# Minibinder substitutions against a RimJ/RimL family N-acetyltransferase

The binder covers a mixed surface on a RimJ/RimL family N-acetyltransferase from Niveibacterium, where tryptophans, leucines and prolines lie among charged side chains and exposed backbone. All structures and outcomes here are computed predictions, untested by experiment.

Target sequence: MLTAPPPKLQLEPLAAHHAAPFWPHAQDAALYAYVPIEQPESEVAVAAWFARLAAGAPAALQEEWLNWAVVLPTEDAVAGIVQATVVPDGEAELAYLIAPAFWQRGIGYHAVRMMIDWLWRERAVTTLRAVADTRNLRSQQLLERLGFVLAGEVPSSIRGEPSIDRVYAGHVRGVQRVA

Starting binder, 70 residues: MNILEVIKKQYRKAYRELNMNLDDMFSQILKKAKTEEQKEFIRKMMKKLKNEELDPEEVLAELLDWFRKQ

The binder's first helix lies against target Pro58, Leu61, Glu63 and Trp65, and the following loop meets target Glu38, Pro40 and Trp49. Helix 4 covers target Pro58, Ala60 and Leu61. Each variant carries a binder substitution and is compared with its parent, the best design so far.

## R16M

Problem: Would R16M, in helix 1, strengthen the binder's grip?

Solution: No, predicted binding stays roughly where it was, and the parent stays. Methionine keeps the backbone hydrogen bond to target Trp49 but trades arginine's contacts with target Leu53, Trp65 and Thr85 for Gln83. Binder Tyr11 and Tyr15 now reach target Trp65, which may compensate.

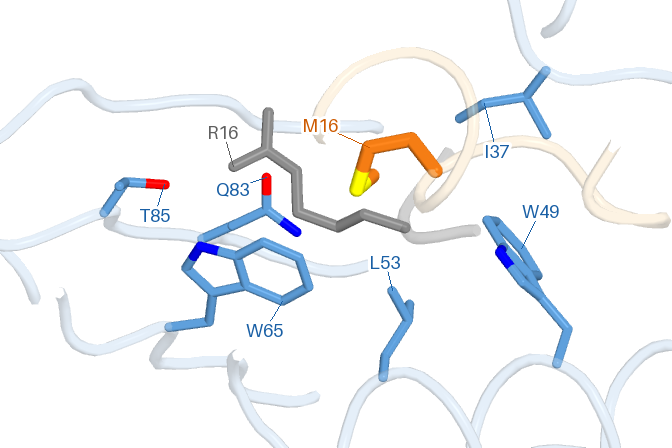
R16M, with the old side chain gray, the new one orange, and target residues including Trp49, Trp65 and Gln83 blue. Throughout, dashed lines are the polar contacts of just the one model drawn; only those that persist from model to model count as bonds in the text.

## E57M

Problem: Is E57M, in helix 4, likely to harm binding?

Solution: Yes, it is predicted to be very harmful and is dropped. Binder Glu57 rests against target Pro58, whereas methionine cannot be placed reliably. The contacts do not explain so large a loss.

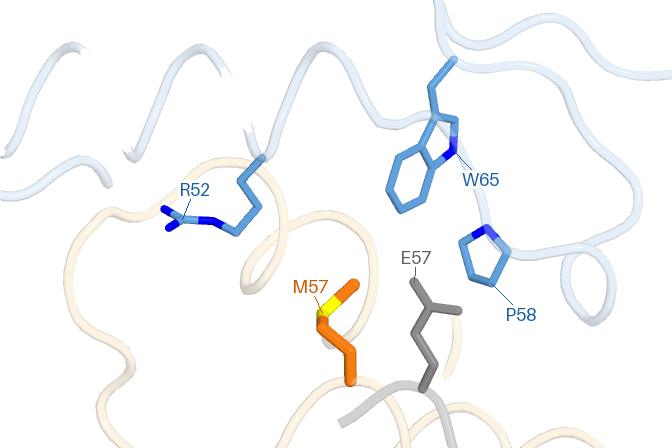
E57M with target Arg52, Pro58 and Trp65.

## R16K

Problem: Is there any binding penalty from R16K?

Solution: None is predicted, and no bonus either, so arginine stays. Lysine, also long and positively charged, preserves the hydrogen bonds to target Trp49 and Thr85 and the packing against Leu53 and Trp65.

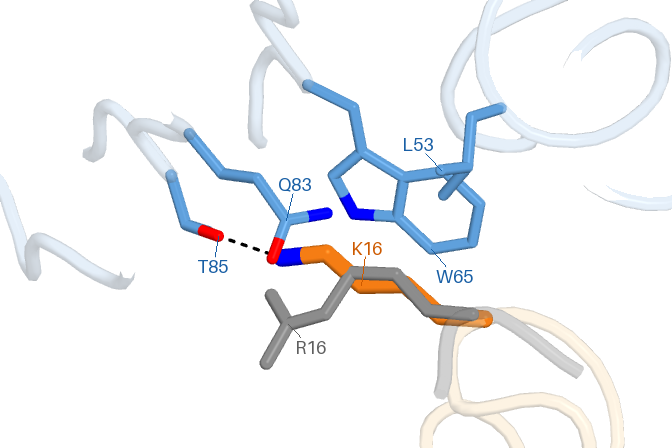
R16K with target Leu53, Trp65 and Thr85.

## L18P

Problem: A colleague thinks the loop variant L18P binds more poorly than its parent. Is that true?

Solution: No, it is predicted to bind more strongly and becomes the parent. Proline, lacking an amide hydrogen, gives up leucine's backbone hydrogen bond with target Glu38, but keeps target Pro40 and Trp49 and adds Ile37. The backbones of binder Glu17 and Pro18 now bond to target Arg52, and binder Tyr15 meets target Trp65. The rigid ring may hold the loop in a suitable shape.

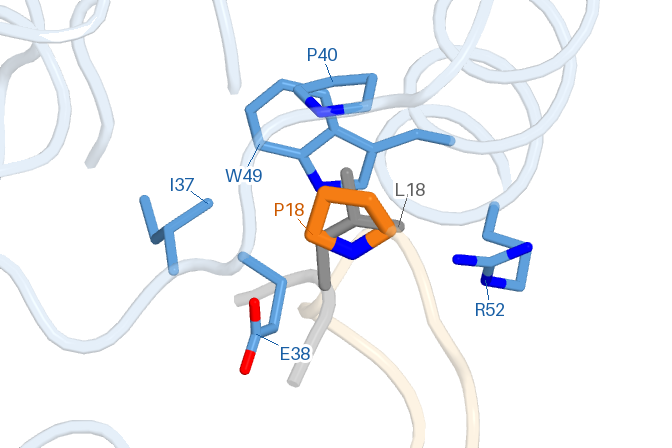
L18P with target Ile37, Pro40, Trp49 and Arg52.

## L60S

Problem: Suppose helix 4 carries L60S. Is that an upgrade for binding?

Solution: No, it is a large predicted downgrade, and leucine stays. Binder Leu60 spans target Pro58, Ala60 and Leu61, while serine only grazes Pro58. A small polar side chain probably leaves this hydrophobic patch uncovered.

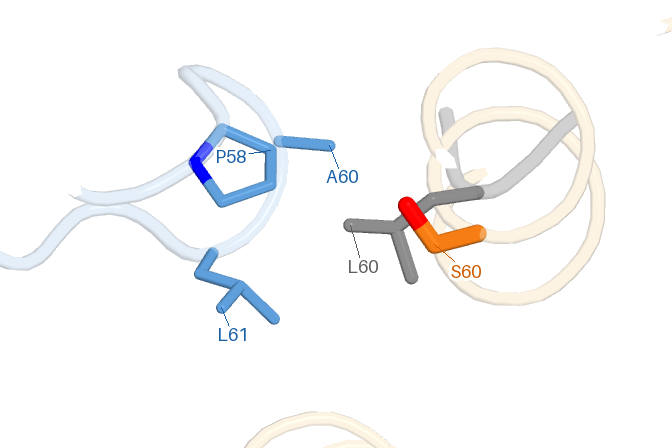
L60S with target Pro58, Ala60 and Leu61.

## L64P

Problem: Would L64P, in helix 4, tighten the hold on the target?

Solution: No, the modelled hold is far weaker, and the variant is dropped. Proline still touches target Ala60, as leucine does, but binder Tyr11, Glu57 and Leu60 all lose target Pro58, despite new contacts elsewhere. Proline interrupts helical hydrogen bonding, so it plausibly distorts this helix.

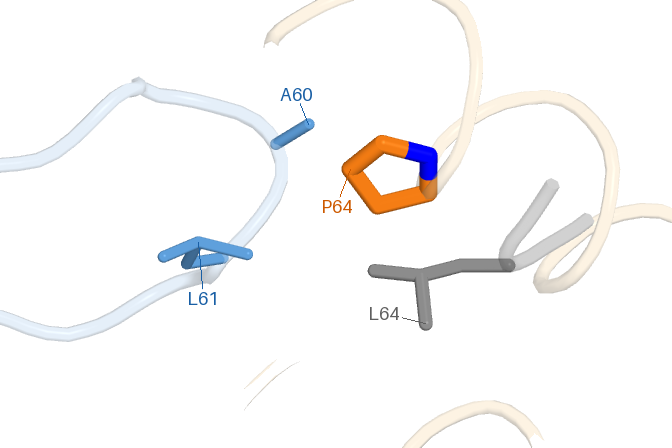
L64P with target Ala60 and Leu61.

## R12V

Problem: Is R12V, in helix 1, likely to be harmful to binding?

Solution: Yes, harm is predicted, so arginine stays. Binder Arg12 forms a salt bridge with target Glu63, whereas short, uncharged valine leans on target Trp65. Neither that nor a new hydrogen bond from binder Asn19 to the target Gln39 backbone seems to replace the charge pair.

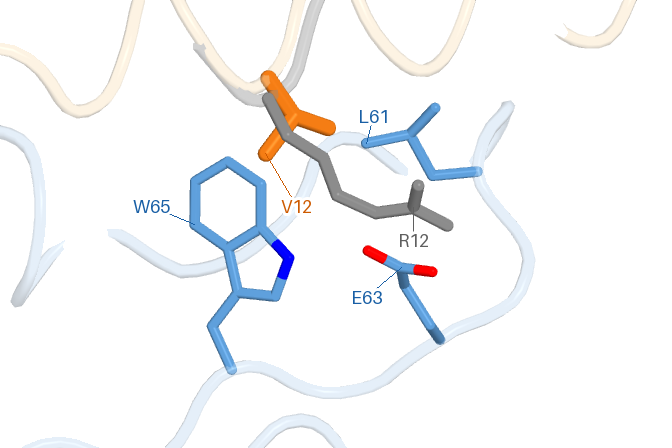
R12V with target Leu61, Glu63 and Trp65.

## P18S

Problem: Does P18S carry a binding penalty?

Solution: Yes, a penalty is predicted, and proline stays. Serine keeps target Trp49 and Arg52 and hydrogen-bonds to the Glu38 backbone, but loses Ile37 and Pro40. Binder Arg16 also leaves target Leu53. Less nonpolar contact and a looser loop may outweigh the added bond.

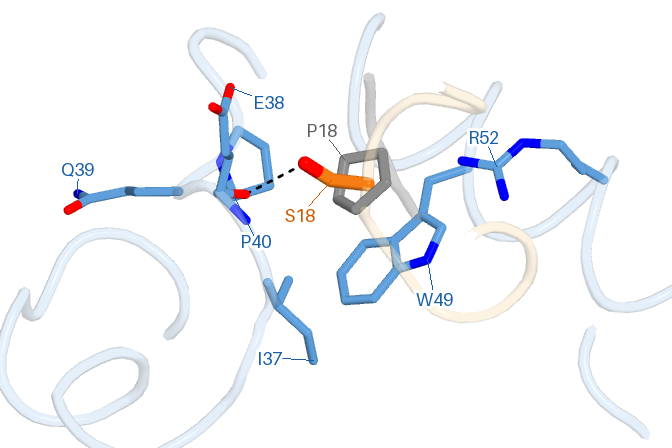
P18S with target Ile37, Glu38, Pro40 and Trp49.

## E17S

Problem: Does the loop variant E17S bind more poorly than its parent, as a colleague suspects?

Solution: No, its computed binding is stronger, and it becomes the parent, keeping L18P. Serine retains glutamate's backbone hydrogen bond to target Arg52, while binder Asn19 gains a hydrogen bond to target Glu38. Removing a negative charge may ease the loop's approach to that acidic residue.

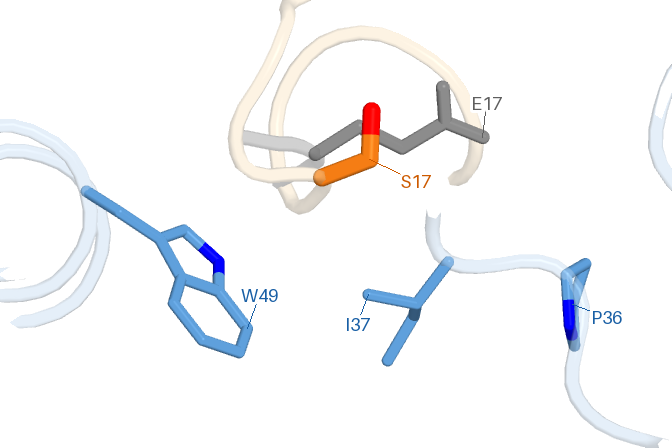
E17S with target Pro36, Ile37 and Trp49.

## Y11F

Problem: Suppose Y11F is swapped into helix 1. Would that be an upgrade?

Solution: Yes, it is a predicted upgrade and joins L18P and E17S in the parent. Both rings sit against target Pro58, and binder Tyr15 now touches that proline too. Shedding the hydroxyl may suit this nonpolar spot and let the neighboring aromatic ring settle closer.

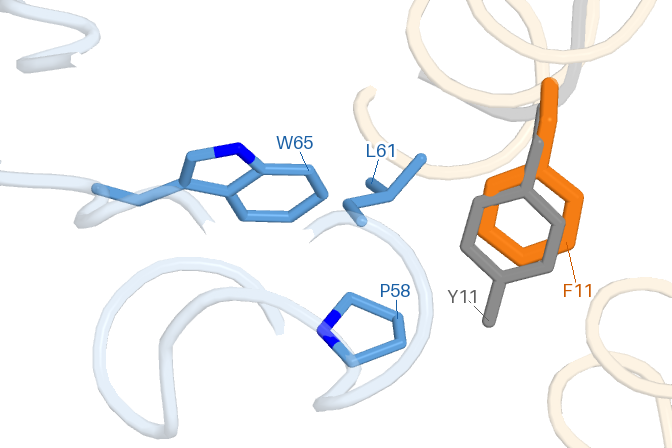
Y11F with target Pro58, Leu61 and Trp65.

## P18W

Problem: Would P18W strengthen the grip on the target?

Solution: No, it greatly weakens the predicted grip and is dropped. Tryptophan keeps target Pro40 and Trp49 and adds Tyr32, Ile37, Glu38 and Gln39, but loses proline's backbone bond to Arg52. Binder Phe11 and Tyr15 lose packing with target Pro58 and Arg52, respectively, and binder Arg16 loses the salt bridge it makes with target Glu63 in this parent. The bulky ring seems to gain its contacts by displacing helix 1.

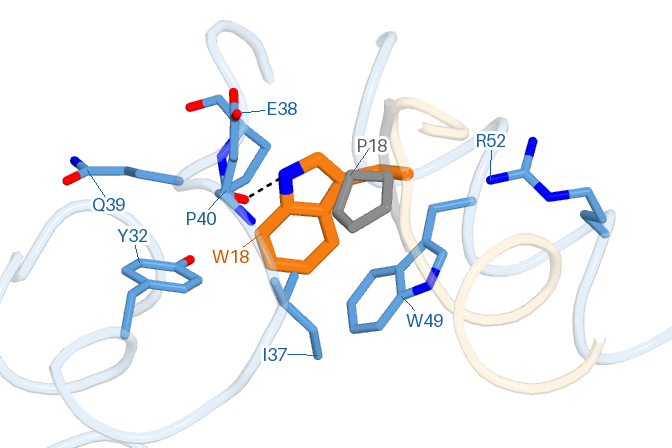
P18W with target Tyr32, Glu38, Pro40, Trp49 and Arg52.

## Q10E

Problem: Is Q10E, in helix 1, likely to hurt binding?

Solution: No, it is predicted to be neutral, and the parent stays. Glutamine has no lasting target contact, and glutamate only brushes target Ser157, suggesting a peripheral position. Binder Ser17 gains a hydrogen bond to the target Glu38 backbone as binder Pro18 loses its bond to target Arg52.

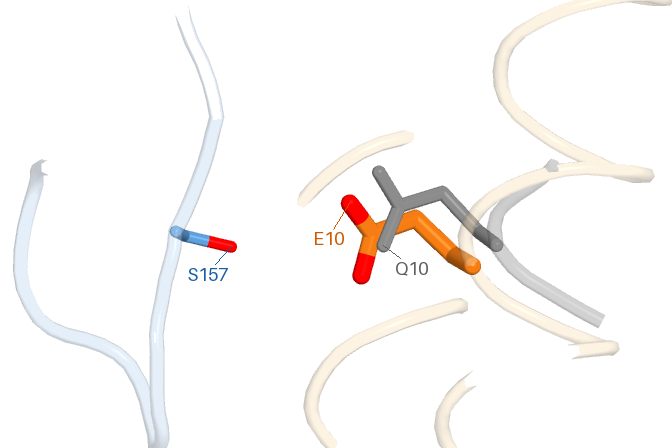
Q10E with target Ser157.

## P18V

Problem: Is there a binding penalty from P18V?

Solution: Yes, there is a computed penalty, so proline stays. Valine keeps target Pro40, Trp49 and Arg52, yet binder Phe11, Lys13 and Tyr15 lose contacts with target Pro58, Ser157 and Arg52, respectively. Since leucine, serine and tryptophan also trail proline, its backbone constraint probably matters more than hydrophobicity alone.

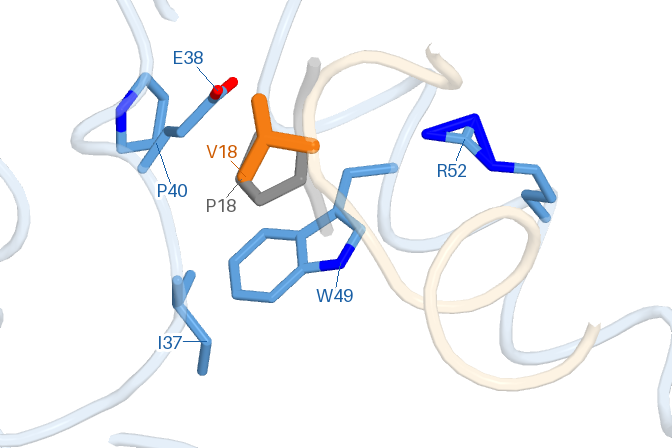
P18V with target Pro40, Trp49 and Arg52.

## K9R

Problem: A colleague expects K9R, in helix 1, to weaken binding. Does it?

Solution: No, predicted binding is comparable, and lysine stays. Lysine skims target Val154 and Pro155, while arginine skims Pro155 and Ser156. Such glancing contact probably gives little reason to prefer either positive side chain.

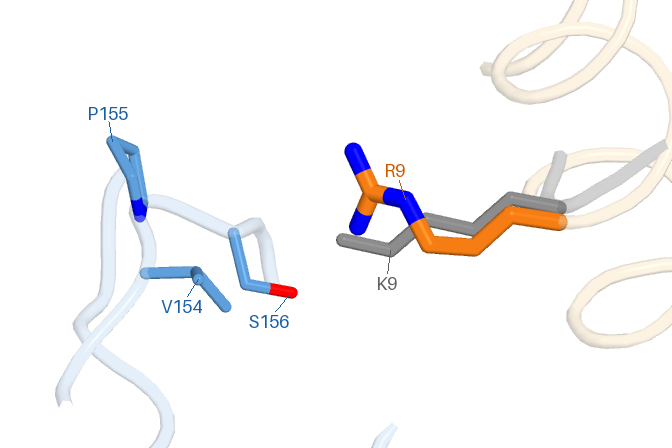
K9R with target Val154, Pro155 and Ser156.

## R16K alongside Y11F, E17S and L18P

Problem: Suppose R16K goes into the current parent. Is it an upgrade here?

Solution: No, the prediction is more of a wash, and arginine stays. Lysine loses the salt bridge to target Glu63 but retains target Trp49, Leu53, Trp65 and Thr85. That bridge appears dispensable, perhaps because binder Arg12 also pairs with the same glutamate.

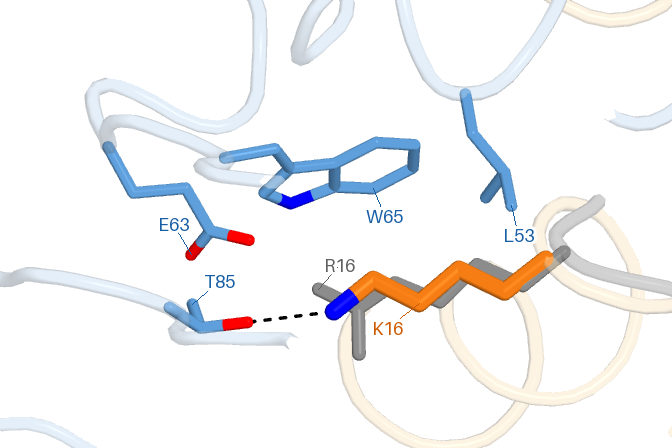
R16K with target Leu53, Glu63, Trp65 and Thr85.

## N19F

Problem: Would N19F, in the loop, strengthen binding?

Solution: No, predicted binding is far weaker, and asparagine stays. Phenylalanine still touches target Glu38, but its ring cannot make asparagine's hydrogen bond. Binder Phe11, Tyr15 and Arg16 lose contacts with target Pro58, Arg52 and Glu63, respectively, although binder Glu57 gains a bond to the target Ala59 backbone. A bulky nonpolar group beside an acid may shift the whole binder.

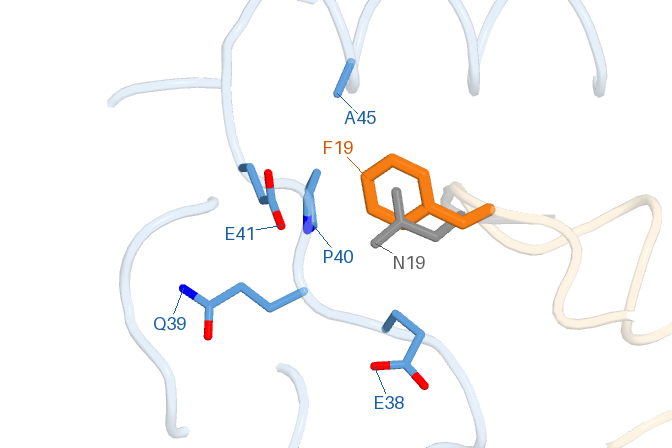
N19F with target Glu38, Gln39, Pro40 and Glu41.

## What this target wants from a binder

The best design combines Y11F, E17S and L18P. It ranks far above the start in predicted binding, and its interface is modelled with confidence.

Final sequence: MNILEVIKKQFRKAYRSPNMNLDDMFSQILKKAKTEEQKEFIRKMMKKLKNEELDPEEVLAELLDWFRKQ

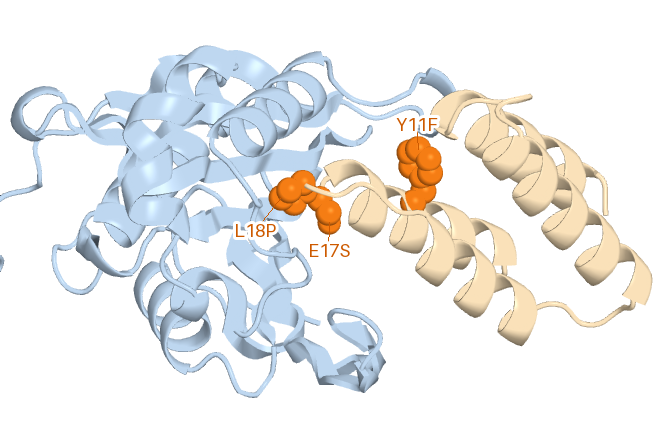
The final complex, with the target pale blue, the binder pale orange and the side chains changed by Y11F, E17S and L18P as orange spheres.

The predictions favor hydrophobic cover for target Pro58, Ala60 and Leu61, supplied by binder Phe11, Tyr15, Leu60 and Leu64. They also favor binder Arg12 opposite target Glu63, and glutamate over methionine at binder position 57, for unclear reasons.

In the binder's loop, they favor small, neutral Ser17, rigid Pro18 against target Pro40 and Trp49, and polar Asn19 beside target Glu38, with the loop backbone bonded to target Arg52. Binder position 16 accepts the long side chains of arginine, lysine or methionine, and peripheral positions 9 and 10 tolerate the substitutions tried.

The predictions argue against proline at binder position 64, a small polar residue at 60, loss of the charge pair at 12, and bulky aromatics at 18 or 19. Extra local contacts appear to be worth little when they unseat the rest of the interface.